# Nanobody variants against a Streptomyces YwqK family antitoxin

Target, a YwqK family antitoxin from Streptomyces: MSSMRRVDADDPDVDIDMGNRMLYQDELFTGEVAEYQGEQIVCLDVYLDGVRNGLSQMWYPDGAQKLKGTVVNGSALGEFLEWHPNGVLKSRKFFDDDIYSLKEESVWDEQGNLVREWRREDG

Starting nanobody, numbered sequentially like the target: QVQLVETGGGLVQPGGSLRLSCTASGFFLYNQMMNWVRQAPGKGLEWLSGIETLTDDIYYADSVKGRFTISRDNAKNTLYLQMNSLQPDDTAVYFCAKNKFAGGYGAPRIDKNHYWGQGTQVTVSS

Modelled complex:
């Protein structure tokens, strides 16, 4: 089983074409694209044939998780979780497949108090 | 094809306000890192503000913090920059730009790999 290739987003061979597809050495890229601040990974996305498709993650510079969710064919789908720097849950968003639209959102402050909550009415 | 079109520039007196718009086509604004950048006469590019449209994390350069407000309308696929308290040194061509990747931490890189609009001129003059 081959491991998924990972490239640094700052790699000079990384580019994006006019159709917003990721290229590596002029070919559509399949694998992981990582962004760093210093030596710390801060962003990691999975690409399939140049389009984001798979796990999407972000971290704060100290290594704490910031964001986790799934992208399908370039668009968020399902649950996305976001955390404050202190590790308390910051938001939960749910995206359905209906034109990549946000269906549910809950937001908490750094103390864990609910600040905002809503759900799209099915219509 | 990815395309960004800026509008809303013009001539304004010092202390005035303008709202710039950037309409996107070829991609949806959600789940993107979007930016405003300007170029004053005879100067290099200056990053002003960015938004990660999935998390709604918003970033500002110190030079515009408190005066400029970035926002977006996903239904219209449009990014906005509300500019208040404009001064003569805000005179520039203003561009919206899309990062080639969803997001990173901090100010985005300003390099040839961003998608850019053609820009809109803002002139602040008494």
């Amino acid at each position: 089983m081959s491991s998924m290739r990972r490239v640094d987003a700052d790699d000079p061979d990384v580019d994006i074409d006019m159709g917003n597809r990721m290229l590596y050495q002029d070919e559509l890229f399949t694998g992981e694209v990582a962004e760093y601040q210093g030596e710390q990974i801060v962003c990691l996305d999975v690409y399939l044939d140049g389009v984001r498709n798979g796990l999407s993650q972000m971290w704060y510079p100290d290594g704490a998780q910031k964001l986790k969710g799934t992208v399908v064919n370039g668009s968020a789908l399902g649950e996305f979780l976001e955390w404050h720097p202190n590790g308390v849950l910051k938001s939960r968003k749910f995206f359905d497949d209906d034109i990549y639209s946000l269906k549910e959102e809950s937001v908490w402050d750094e103390q864990g108090n609910l600040v905002r909550e809503w759900r799209r009415e099915d219509g | 094809q990815v395309q960004l079109v800026e509008t809303g520039g013009g001539l304004v007196q010092p202390g005035g306000s303008l709202r710039l718009s950037c309409t996107a086509s070829g991609f949806f604004l959600y789940n993107q890192m979007m930016n405003w950048v300007r170029q004053a006469p005879g100067k290099g590019l200056e990053w002003l503000s960015g938004i990660e449209t999935l998390t709604d994390d918003i970033y500002y350069a110190d030079s515009v913090k408190g005066r400029f407000t970035i926002s977006r309308d996903n239904a219209k696929n449009t990014l906005y920059l509300q500019m208040n308290s404009l001064q003569p040194d805000d005179t520039a061509v203003y561009f919206c730009a899309k990062n080639k990747f969803a997001g990173g931490y901090g100010a985005p890189r300003i390099d040839k790999n961003h998608y850019w609009g053609q820009g809109t001129q803002v002139t602040v003059s008494s």

All structures and outcomes here are computed rather than measured, so every effect on binding is a prediction.

Variant 1. With p.Thr55Arg and p.Asp57Ser in CDR2, the nanobody is expected to be a far weaker binder than the starting design, which remains the baseline. Binder Thr55 originally rests against target Glu82, while binder Asp57 forms salt bridges with target Lys66 and Lys90. The variant has no reliable pose. Removing an acid and adding a base near these lysines plausibly spoils the charge match, although the edits cannot be judged separately.

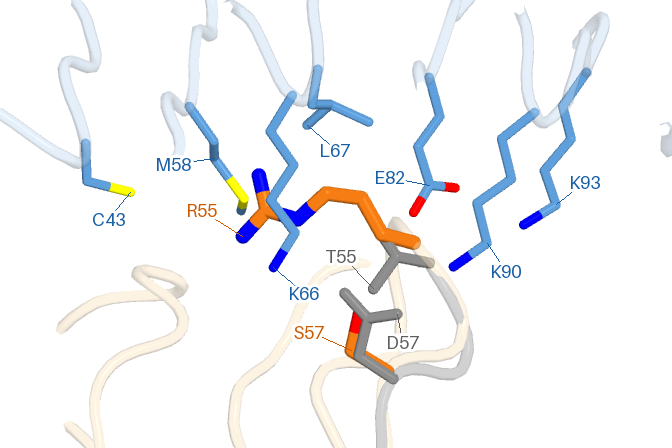
Edits p.Thr55Arg and p.Asp57Ser overlaid on the baseline pose, with old side chains gray, new ones orange, and target residues including Lys66, Glu82 and Lys90 blue. Only one of the repeated predictions is pictured each time, with dashes for its possible hydrogen bonds; a bond that most other predictions lack is treated as absent in the text.

Variant 2. The single edit p.Asp57Tyr ranks far lower than the baseline. Tyrosine is bulky and neutral, so it cannot replace the salt bridges to target Lys66 and Lys90. Its own contacts are uncertain, but the result suggests that aspartate suits this site despite the like charge of nearby target Glu82.

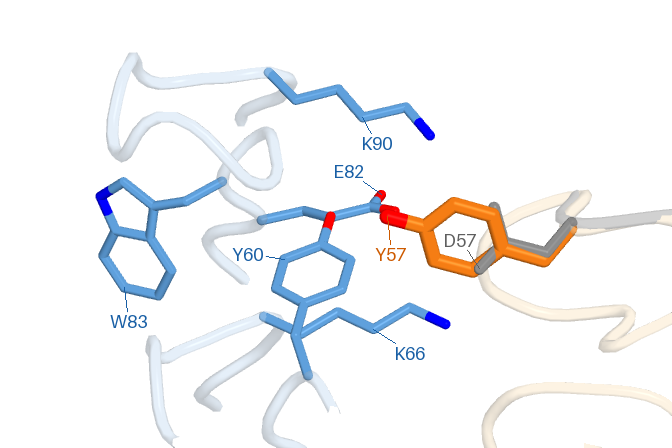
Edit p.Asp57Tyr overlaid on the baseline pose, beside target Lys66, Glu82 and Lys90.

Variant 3. The modelled interaction gets weaker with p.Tyr105Leu and p.Arg109Tyr in CDR3. In the baseline, binder Tyr105 lies against target Pro61, and binder Arg109 pairs with target Asp10. The variant cannot be placed with confidence; losing the ring at 105, the charge at 109, or both could be responsible.

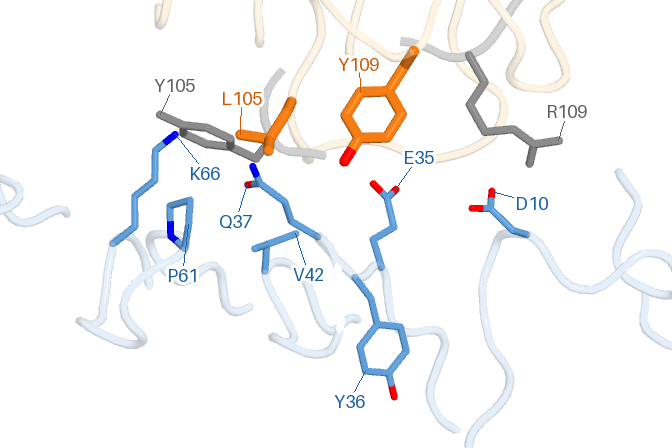
Edits p.Tyr105Leu and p.Arg109Tyr with target Asp10, Val42 and Pro61.

Variant 4. Together, p.Lys100Phe and p.Phe101Ile in CDR3 are predicted to be tolerated, ranking about level with the baseline. Binder Phe101 covers a largely hydrophobic patch of target Ala9, Val14, Met22, Val33 and Tyr47, which isoleucine only grazes. The new Phe100 gives up lysine's hydrogen bond to the target Val14 backbone, but packs against target Val14 and Ile16 and bonds through its backbone to target Tyr47. This may offset the loss. Neither edit is kept.

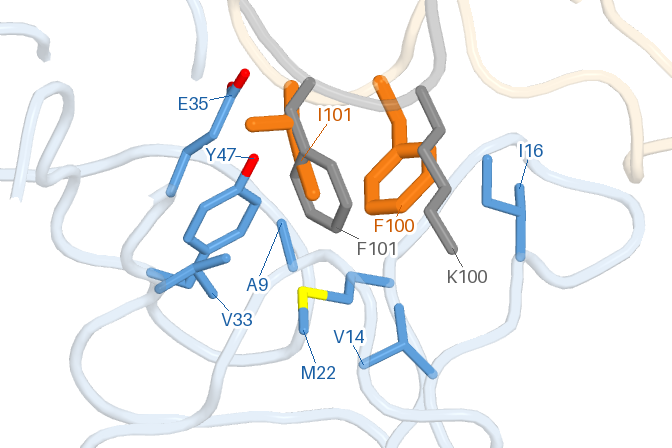
Edits p.Lys100Phe and p.Phe101Ile among target Ala9, Val14, Ile16 and Tyr47.

Variant 5. Combining p.Tyr30His in CDR1 with p.Leu54Asp in CDR2 is predicted to be severely damaging. Binder Tyr30 only brushes the target, whereas binder Leu54 nestles against target Leu67, Phe80 and Phe95. No dependable pose emerges. The cost of putting a carboxylate on that nonpolar surface is a likely explanation, though the histidine may contribute.

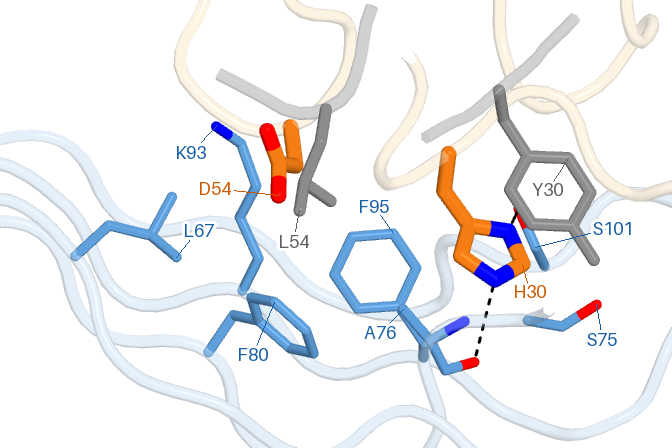
Edits p.Tyr30His and p.Leu54Asp with target Leu67, Ala76, Phe80 and Phe95.

Variant 6. A nanobody carrying p.Tyr30Lys in CDR1 and p.Ala102Gln in CDR3 is predicted to bind more weakly. The original residues make only glancing contact, Tyr30 with target Ala76 and Ile99, and Ala102 with target Asp45 and Arg52. With the new pose uncertain, the contacts do not explain the decline.

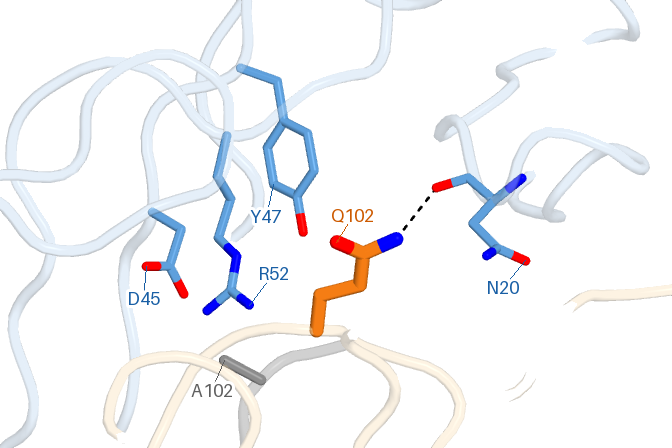
Edit p.Ala102Gln near target Asp45, Tyr47 and Arg52.

Variant 7. The CDR1 edit p.Phe28Lys ranks higher and becomes the baseline. Phenylalanine leans on target Tyr100, while lysine lies against both Ile99 and Tyr100 of that target loop. Its flexible hydrocarbon stem may follow the loop better than a rigid ring while leaving the charged tip in water.

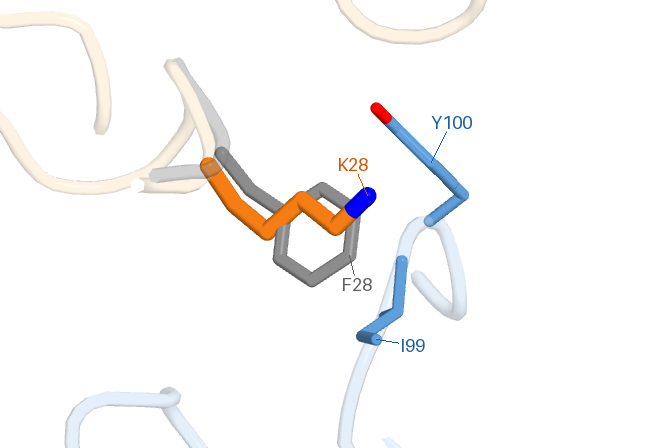
Edit p.Phe28Lys beside target Ile99 and Tyr100.

Variant 8. With p.Tyr30Leu in CDR1 and p.Pro108Gly in CDR3, the design is predicted to bind much more tightly, and both edits join the baseline. Binder residue 30 meets target Phe95 before and after, and residue 108 makes no lasting contact in either form. The gains lie elsewhere: binder Phe101 reaches target Ile16, the backbone of binder Gly103 bonds to target Glu35, and binder framework Ala75 meets target Tyr100. Glycine may free CDR3 to settle, or leucine may seat CDR1 better; the effects are not separated.

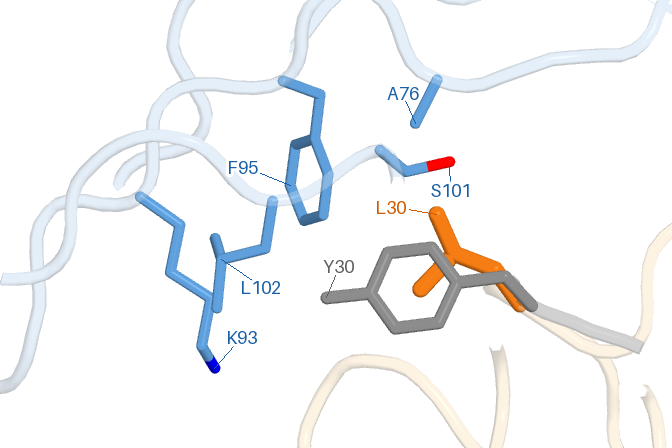
Edit p.Tyr30Leu with target Ala76, Lys93 and Phe95.

Variant 9. The CDR3 edits p.Phe101Ile and p.Lys112Val leave the modelled interaction about as strong as before. Isoleucine retains only target Ala9 and Val33 from the broad footprint of phenylalanine, and valine loses the salt bridge from binder Lys112 to target Asp10. The contacts do not show why these losses cost so little. The baseline stands.

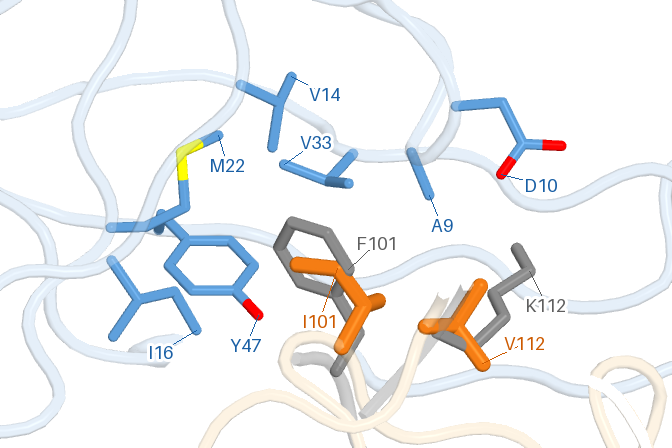
Edits p.Phe101Ile and p.Lys112Val with target Ala9, Asp10, Met22 and Val33.

Variant 10. On its own, p.Gly103Ser in CDR3 is predicted to be tolerated, with no clear gain, and is not adopted. Serine preserves the backbone hydrogen bond to target Glu35 and adds packing against target Cys43, while contacts elsewhere are both gained and lost. There appears to be room here for a small side chain.

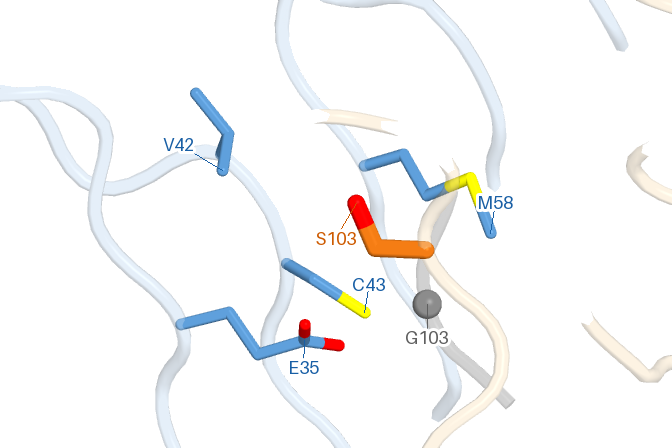
Edit p.Gly103Ser beside target Glu35 and Cys43.

Variant 11. Pairing p.Glu52Leu in CDR2 with p.His114Phe in CDR3 makes the modelled interaction much weaker. Leucine touches target Met58 just as glutamate does. Binder His114, however, packs against target Ile16 and hydrogen-bonds to its backbone, whereas phenylalanine has no side-chain donor and loses steady contact. That makes position 114 the likelier cause, although it is not tested alone.

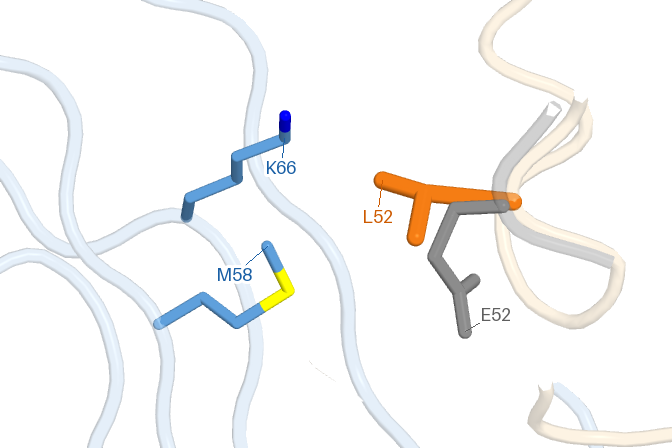
Edit p.Glu52Leu near target Met58 and Lys66.

Variant 12. Applied to the current baseline, p.Tyr105Leu and p.Arg109Tyr again rank lower. Binder residue 109 now has no persistent contact as either arginine or tyrosine. Binder Tyr105 spans target Val42 and Pro61, while leucine sits against target Gln37 and Val42. Aromatic rings stack well on proline, so losing that contact may account for the decline in both variants with these edits.

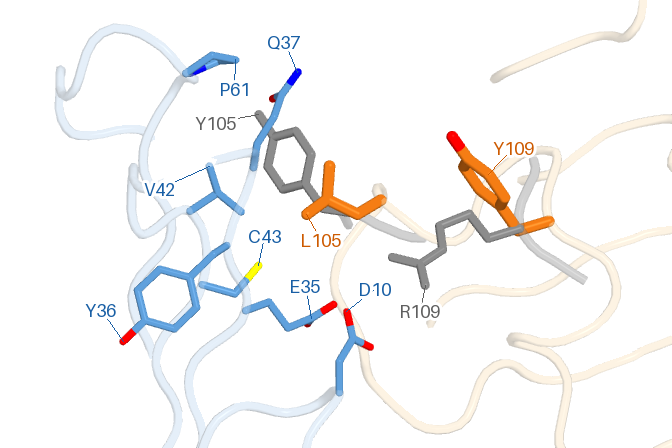
Edits p.Tyr105Leu and p.Arg109Tyr with target Asp10, Gln37, Val42 and Pro61.

Variant 13. The neighbouring CDR1 edits p.Leu30Val and p.Asn31Leu rank about the same as the baseline and are not retained. The shorter valine no longer reaches target Phe95. Binder Leu31 keeps the backbone hydrogen bond to target Arg52 and trades asparagine's side-chain bond for packing against target Val71, Ser75, Ala76 and Phe80. These gains and losses may roughly cancel.

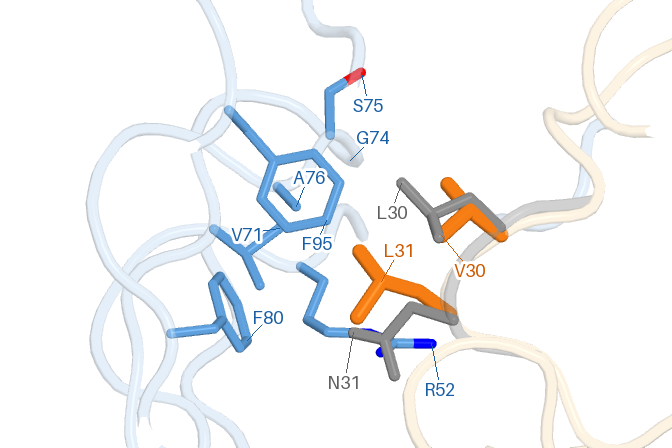
Edits p.Leu30Val and p.Asn31Leu among target Arg52, Val71, Phe80 and Phe95.

Variant 14. Introducing p.Glu52His in CDR2 and p.Asn113Ile in CDR3 is predicted to be advantageous, and this variant becomes the baseline. Histidine makes lighter contact with target Met58 than glutamate does, and binder residue 113 has no stable target partner before or after. Binder Asn31 also loses its side-chain hydrogen bond to target Arg52. The contacts leave the improvement unexplained.

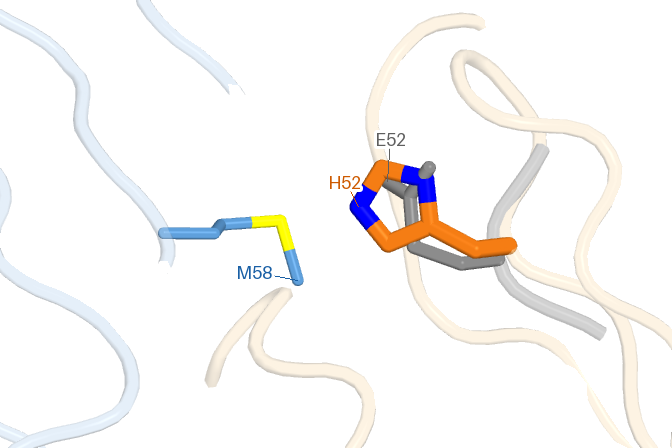
Edit p.Glu52His beside target Met58.

Variant 15. With p.Leu54Glu in CDR2 and p.Gly104Val in CDR3, the nanobody is predicted to bind far more weakly. Glutamate stays against target Leu67 and Phe80 and gains a salt bridge to target Lys93, but loses target Phe95. Valine presses on target Met58, which glycine only skims. As with aspartate at 54, stripping water from a charge on a hydrophobic patch may be costly, though valine could also strain CDR3.

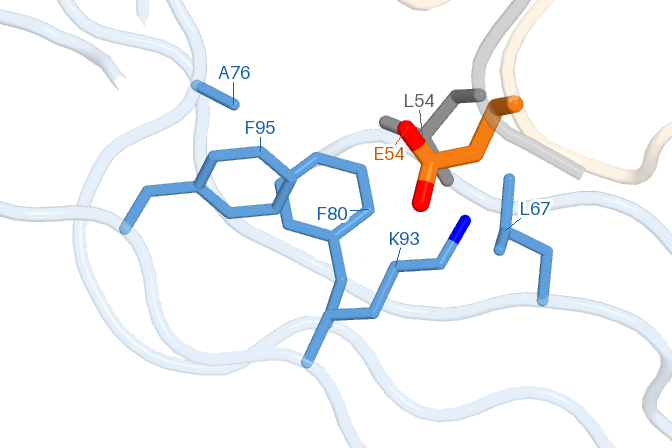
Edit p.Leu54Glu with target Leu67, Phe80, Lys93 and Phe95.

Variant 16. Predicted binding is essentially unchanged by p.Met33Phe in CDR1, and the baseline stays. Neither side chain engages the target consistently, which probably explains why one hydrophobic residue can replace the other despite some shifts in contacts elsewhere.

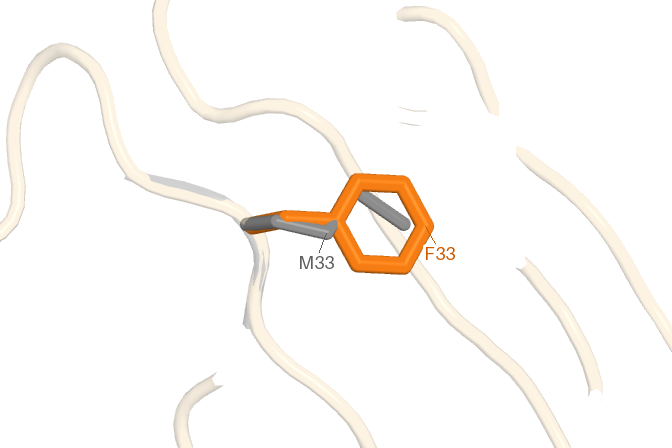
Edit p.Met33Phe, with no target residue close enough to draw.

Variant 17. The combination of p.Leu30Pro in CDR1 and p.Asp57Glu in CDR2 ranks far lower. Proline scarcely reaches target Phe95, against which leucine packs. Glutamate keeps the salt bridge to target Lys66, but binder Thr55 leaves target Leu67 and binder Asp56 approaches the like charge of target Glu105. Proline may distort CDR1, the longer acid may displace CDR2, or both.

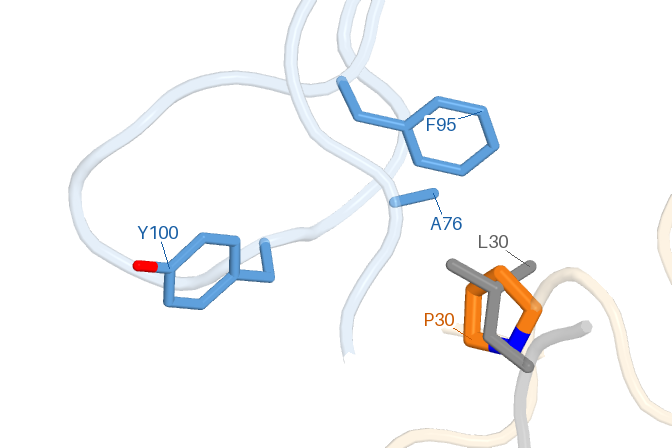
Edit p.Leu30Pro near target Ala76, Phe95 and Tyr100.

The best design overall is variant 14, which carries p.Phe28Lys, p.Tyr30Leu, p.Glu52His, p.Pro108Gly and p.Asn113Ile. Its interface is modelled with confidence, and it is expected to be a far stronger binder than the starting design.

Final sequence: QVQLVETGGGLVQPGGSLRLSCTASGFKLLNQMMNWVRQAPGKGLEWLSGIHTLTDDIYYADSVKGRFTISRDNAKNTLYLQMNSLQPDDTAVYFCAKNKFAGGYGAGRIDKIHYWGQGTQVTVSS

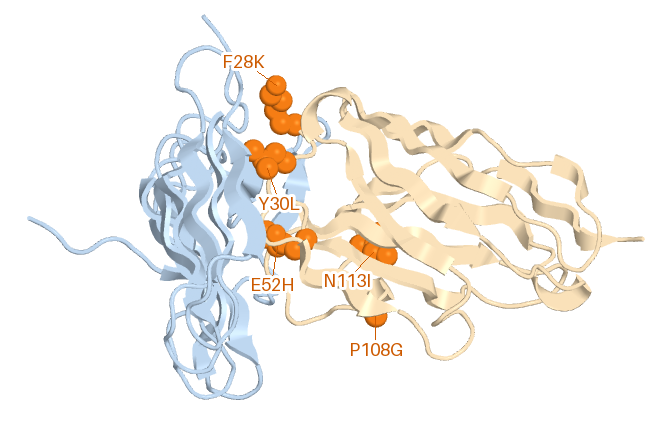
The whole final complex, with the target pale blue, the binder pale orange, and side chains that differ from the start as orange spheres.

Against this target, the predictions favor hydrophobic packing supported by well-placed polar groups. In CDR2, they favor leucine at 54 against target Leu67, Phe80 and Phe95, and aspartate at 57 beside target Lys66. In CDR1, lysine is preferred to phenylalanine at 28, along target Ile99 and Tyr100, and leucine at 30 suits target Phe95.

In CDR3, the favored residues are tyrosine at 105 against target Pro61 and a hydrogen-bonding histidine at 114 against target Ile16, both inferred from paired edits. Binder Phe101 covers the patch around target Val14 and Met22, although isoleucine is tolerated in both combinations tried. Binder Val2 and Tyr115, never varied, bond to the target backbone between Asp17 and Asn20. Binder His52, Gly108 and Ile113 arrive in favorable pairs despite making little or no contact.

The predictions argue against replacing aspartate with tyrosine at binder position 57. Less certainly, because the edits come in pairs, they also disfavor an acid at 54, arginine at 55, serine or glutamate at 57, proline at 30, leucine at 105 and phenylalanine at 114.